Client: The target is an alkyl hydroperoxide reductase subunit C/thiol specific antioxidant domain-containing protein from unclassified Gemmatimonadota: MRGKASAVARRGAVLPGFMLPAIDGSSVSLESYRGRTNLVVVFAGDKMDESAVAVLLEELVARREEFTLEAAQVLVAVTSRPAAVPQRGRWAFPVLVDDGAHIHRNVGATDAAGRPAPAVFVTDRFREIYAAYLSGQGSALPGAKEILEWLVFINIQCPECGVPEWPT

The starting design is a 64-residue minibinder: GPLTPEEQQRATDAFFELKERADEELPGVPFSIMEGYNALRANIQRGSPEEIIEAELAELAARR

Where do they meet?

Consultant: Mainly along a target helix that presents W150 and F153. From the binder's first helix, F15 and F16 lie against both rings, and T12 hydrogen-bonds to target Q157. From its second, I33, M34 and Y37 cover the stretch from target E149 to Q157. All structures and effects on binding here are computed estimates, plausible but unmeasured.

Client: What about K19E/E20Q in the first helix? Binder K19 only grazes target W150, and E20 has no lasting partner.

Consultant: K19->E/E20->Q is predicted to diminish binding greatly, with no reliable placement on the target. An acid at position 19 may be repelled by target E146, but neither substitution is seen alone.

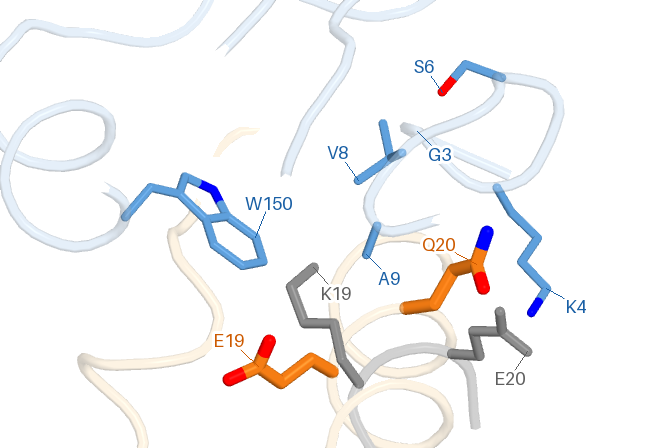
K19->E/E20->Q overlaid on the starting pose near target V8 and W150, with old side chains gray, new ones orange and target residues blue. Throughout, dashed lines are the polar contacts of just the one model drawn; some don't hold up in repeat predictions, and the text doesn't count them.

Client: And T12->M/M34->F? T12 bonds to target Q157, while M34 rests on target V152 and F153.

Consultant: This design is predicted to bind far more weakly, and its pose is uncertain. Methionine lacks threonine's hydroxyl, and a rigid ring at 34 may fit poorly.

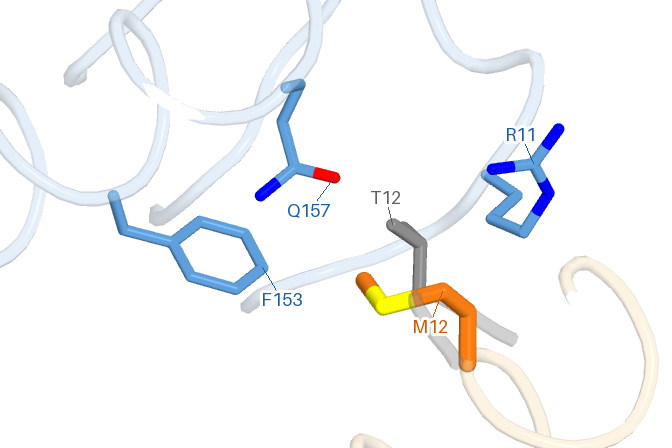
T12->M overlaid on the starting pose beside target F153 and Q157.

Client: What of E20->K/D23->S/I33->V? Only I33 has steady contacts, with target E149, W150 and F153.

Consultant: It is predicted to impair binding severely. No clear pose emerges, though the shorter valine might leave a gap against the target's rings.

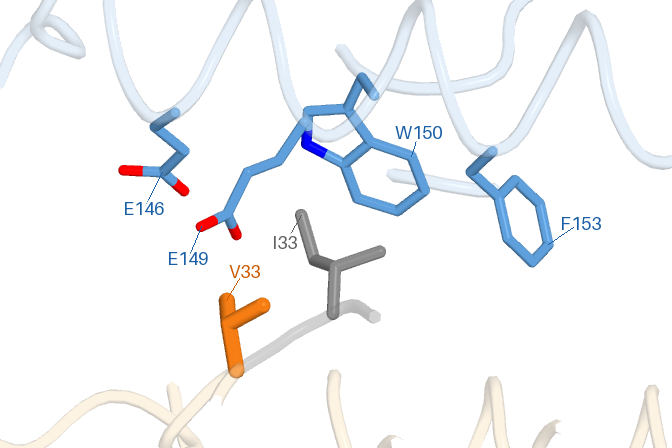
I33->V overlaid on the starting pose near target E149, W150 and F153.

Client: How about F16->E/E20->W/Y37->T? F16 nestles among target A9, R11, Y130, W150 and F153. E20 is free, and Y37 meets target F153, I156 and Q157.

Consultant: The set is predicted to be strongly deleterious, leaving no dependable pose. Burying a charge in F16's largely aromatic pocket is a likely cost, as is losing Y37's ring.

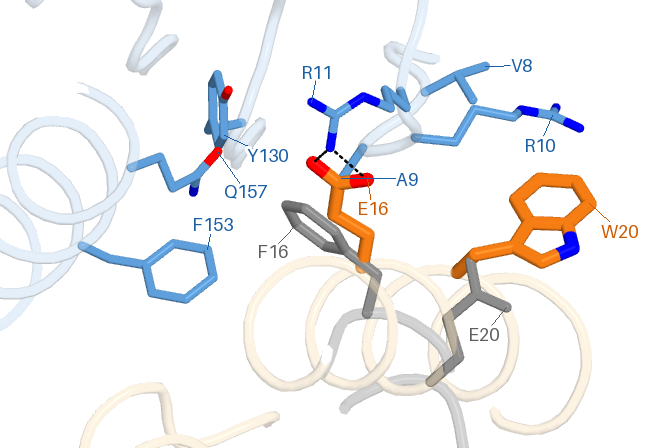
F16->E/E20->W with target V8, R11, Y130 and F153.

Client: And E20->R/M34->Q/Y37->E? E20 is unengaged, while the other two cover target V152, F153 and I156.

Consultant: Binding is predicted to be much weaker, and the binder cannot be placed with confidence. Polar side chains probably suit that greasy patch poorly.

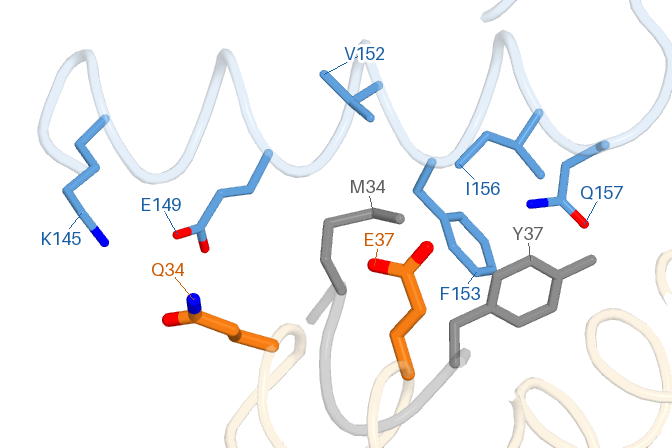
M34->Q/Y37->E with target V152, F153 and I156.

Client: What about T12->N/Q45->H? T12 bonds to target Q157, and Q45 sits in a binder loop without steady contact.

Consultant: This is predicted to boost binding greatly, and it becomes the parent, the design that further substitutions build on. N12 keeps the bond, and H45 stays unengaged. Binder K19 gains a salt bridge to target E146 and packing against W150, binder E20 reaches target V8, and Y37 loses its bond to target Q157. Asparagine may let the first helix settle differently, though the credit belongs to the pair.

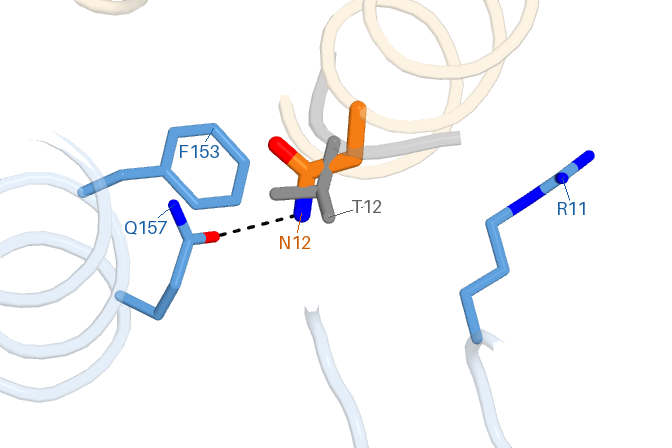
T12->N with target R11, F153 and Q157.

Client: How does D23->Y/M34->Y fare? In this parent, D23 hydrogen-bonds to target S6 and the A7 backbone, and M34 touches target V152, F153 and I156.

Consultant: It is predicted to bind much more weakly, with no settled pose. Tyrosine probably cannot reproduce aspartate's short reach to the target loop, and either ring could crowd the interface.

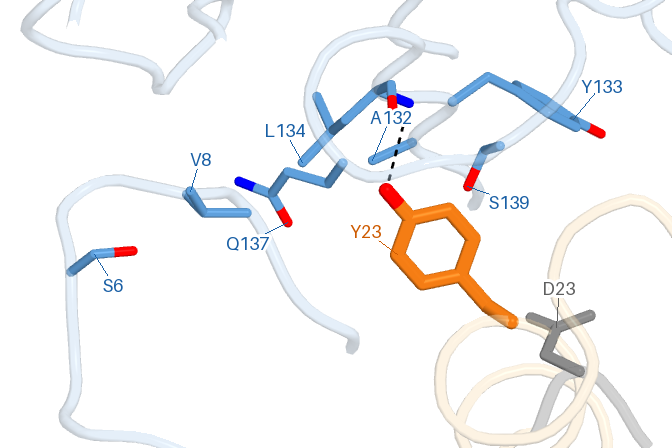
D23->Y with target S6, V8 and Y133.

Client: And M34->N/Y37->L? Both old residues lie against target F153 and I156.

Consultant: The pair is predicted to impair binding sharply. The pose is unresolved, but smaller side chains, one of them polar, would plausibly leave that patch uncovered.

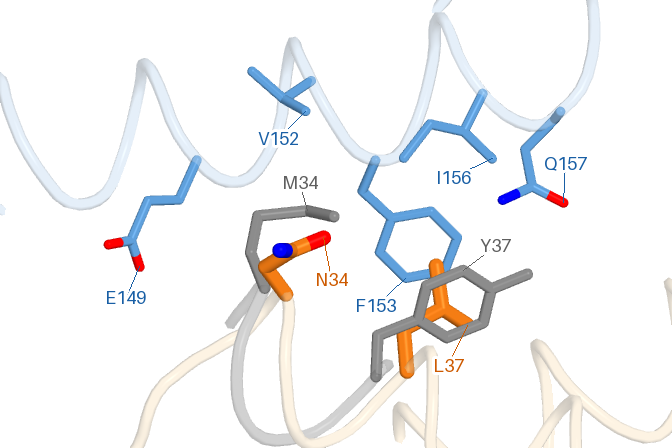
M34->N/Y37->L with target V152, F153 and I156.

Client: What of F15->L/N38->E/E59->R? F15 touches target W150 and F153. N38 and E59, in the binder's second and third helices, have no steady contacts.

Consultant: This design is predicted to bind more tightly and becomes the parent. L15 keeps only target F153, while E38 and R59 remain unengaged. Binder N12 now touches target F153, S32 bonds to target E149, I33 trades target F153 for E146, and K19 leaves target W150. The smaller leucine may let its neighbors reseat, although the charge changes could also matter.

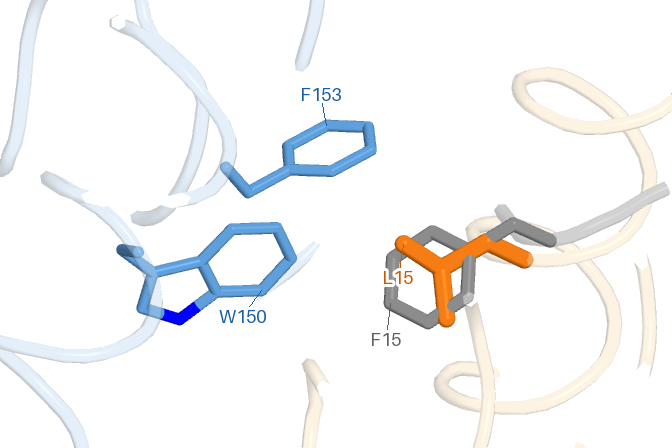
F15->L with target W150 and F153.

Client: How about F16->W/Y37->M? F16 now sits among target V8, R11, Y130, W150 and F153, and Y37 on target F153 and I156.

Consultant: It is predicted to diminish binding greatly. W16 keeps the same partners, but M37 misses target I156, and binder M34 loses target F153. Thinner packing along the second helix may be responsible, or tryptophan may strain the pocket.

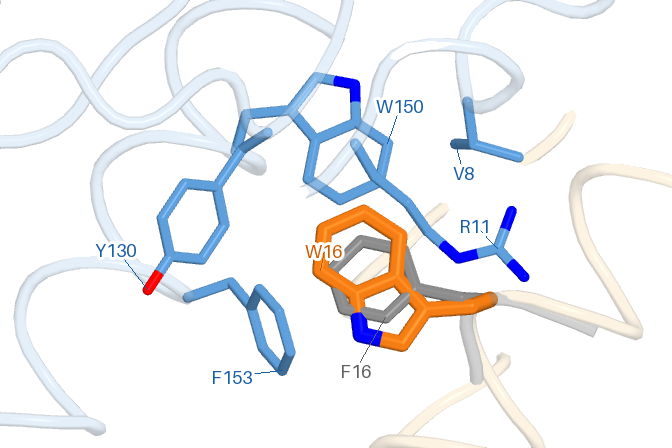
F16->W with target V8, R11, Y130, W150 and F153.

Client: And L15->F/K19->F? L15 touches target F153, while K19 lies against target V8 and pairs with E146.

Consultant: These are predicted to be highly deleterious. F15 regains target W150, and F19 meets target R2, K4 and W150, but the salt bridge is gone. Binder D23 also loses target S6, and N12 loses target F153. The added aromatic contact apparently cannot replace the polar links.

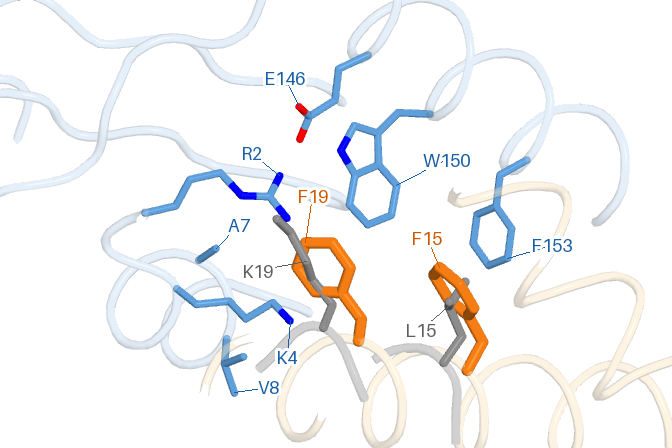
L15->F/K19->F with target R2, K4, E146, W150 and F153.

Client: What about F16->L/D23->L? F16 fills the pocket by target Y130, and D23 holds target S6 and A7.

Consultant: Far weaker binding is predicted, with no trustworthy pose. Leucine may underfill the pocket, and its side chain cannot hydrogen-bond to the loop.

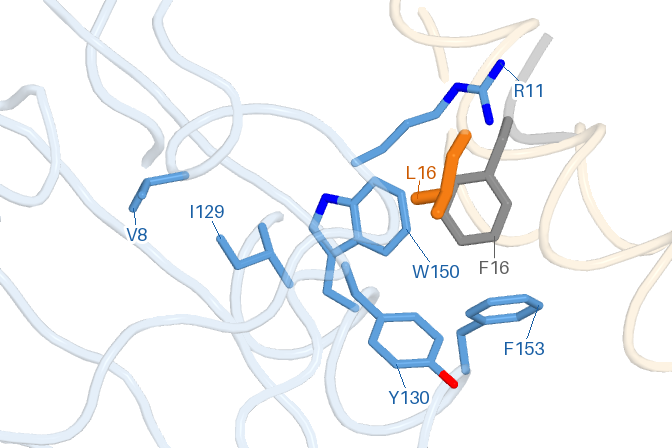
F16->L with target R11, Y130, W150 and F153.

Client: And F16->W/M34->N? F16 occupies that pocket, and M34 spans target E149, V152, F153 and I156.

Consultant: This is predicted to diminish binding, though less drastically. W16 again keeps its partners. N34 hydrogen-bonds to target E149 but gives up the hydrophobic contacts, and binder I33 loses target E146. The new bonds may not repay the lost packing, though tryptophan could share the blame.

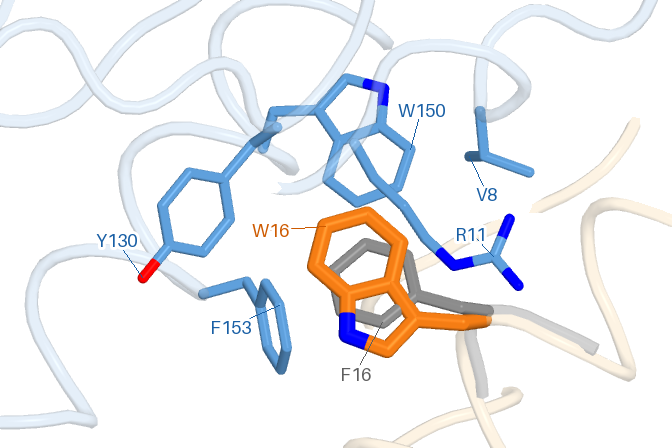
F16->W among target V8, Y130, W150 and F153.

Client: How does I33->W/M34->L fare? I33 lies against target E146, E149 and W150, its backbone bonding to E149, and M34 covers the patch around target V152.

Consultant: It is predicted to impair binding severely, and no convincing pose remains. Tryptophan is probably too bulky so close to the target helix, and leucine's branching may add to the problem.

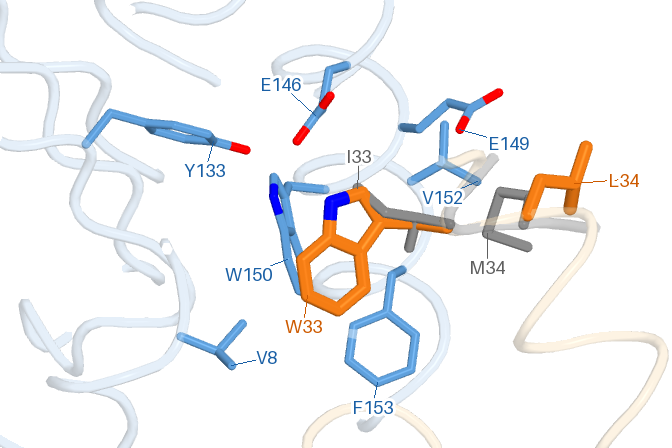
I33->W/M34->L overlaid on the parent's pose near target E149, W150 and V152.

Client: What of A14->G/G47->Q? Neither A14, in the first helix, nor G47, in a binder loop, steadily touches the target.

Consultant: The pair is predicted to be beneficial and is carried into the parent. Neither new residue engages the target, so the contacts do not explain the gain.

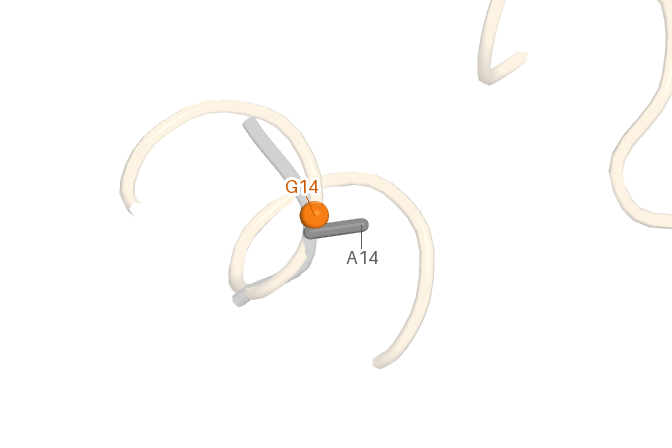
A14->G, with no target residue close enough to draw.

Client: And Q8->K/L15->I/E20->A? Binder Q8 brushes target Q157, L15 touches target F153, and E20 now rests on target V8 and forms a salt bridge with R11.

Consultant: This design is predicted to bind far more weakly. K8 bonds to the target Q157 backbone and I15 keeps target F153, but A20 has no partner, and binder F16 and K19 both lose target V8. Losing the bridge and the hold on that loop is a likely cause.

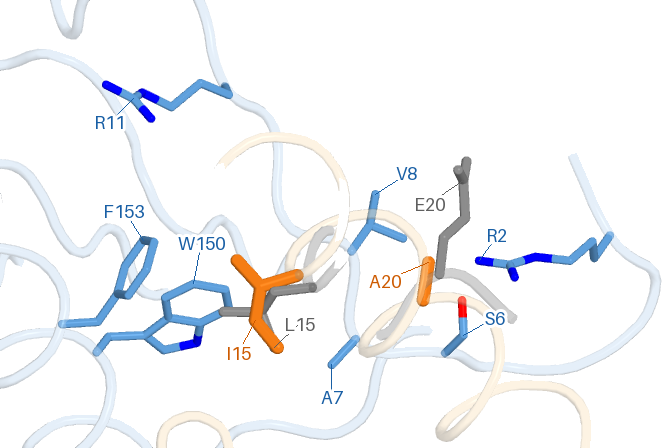
L15->I/E20->A with target V8, R11 and F153.

Client: How about L15->F/E20->R, again with L15 on target F153 and E20 on target V8 and R11?

Consultant: It is predicted to diminish binding markedly. The binder shifts: F15 and K19 reach target W150, but R20 finds no partner, F16 loses target V8, and D23 loses its bond to target S6. Repulsion between R20 and target R11 may contribute.

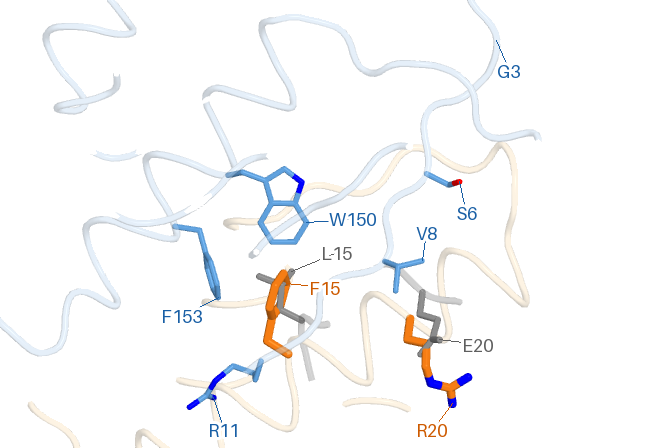
L15->F/E20->R with target V8, R11, W150 and F153.

Client: And L15->W/D23->L? L15 leans on target F153, and D23 bonds to target S6 and A7.

Consultant: Together they are predicted to be strongly deleterious, with the pose undetermined. Crowding at 15 and lost hydrogen bonds at 23 are both plausible.

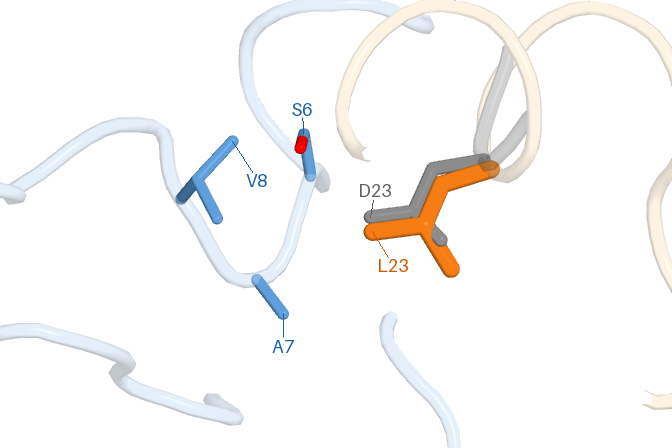
D23->L overlaid on the parent's pose beside target S6, A7 and V8.

Client: What about D23->R/I33->V? D23 holds that same loop, and I33 meets target E146, E149 and W150.

Consultant: It is predicted to bind much more weakly, without a reliable pose. Arginine may be too long for the loop and valine too short for the helix, but their effects cannot be separated.

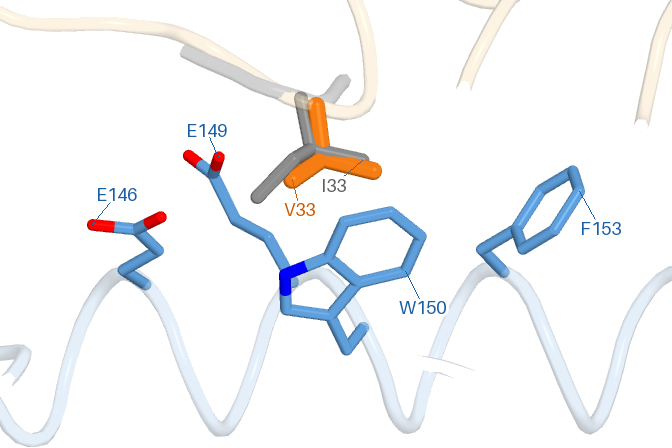
I33->V with target E146, E149, W150 and F153.

Client: Which design comes out best overall?

Consultant: The one carrying T12->N/A14->G/F15->L/N38->E/Q45->H/G47->Q/E59->R. It has a confidently modelled interface and is predicted to bind far more tightly than the start: GPLTPEEQQRANDGLFELKERADEELPGVPFSIMEGYEALRANIHRQSPEEIIEAELARLAARR

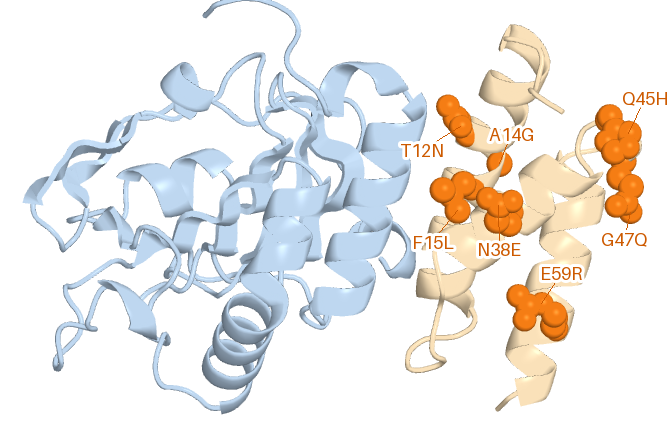
The final complex, with the target pale blue, the binder pale orange and side chains that differ from the start as orange spheres.

Client: So what does this target want from a binder?

Consultant: The predictions favor a hydrophobic center with a polar rim, although substitutions always come in groups, so single-position preferences are inferences. At the center, binder F16 fills the pocket of target V8, R11, Y130, W150 and F153, beside a modest leucine at 15. Binder I33, M34 and Y37 supply branched, flexible and aromatic packing along the target helix from E146 to I156.

At the rim, they favor asparagine at 12 for target Q157, a short acid at 23 for target S6 and A7, and a hydroxyl at 32 for target E149. Charges are complementary: binder K19 pairs with target E146, E20 with target R11, and E24 with target R2.

They disfavor designs that put larger rings at 15, 16, 33 or 34, shrink 16, 33, 34 or 37 or make them polar, or remove or reverse the charges at 19, 20 and 23.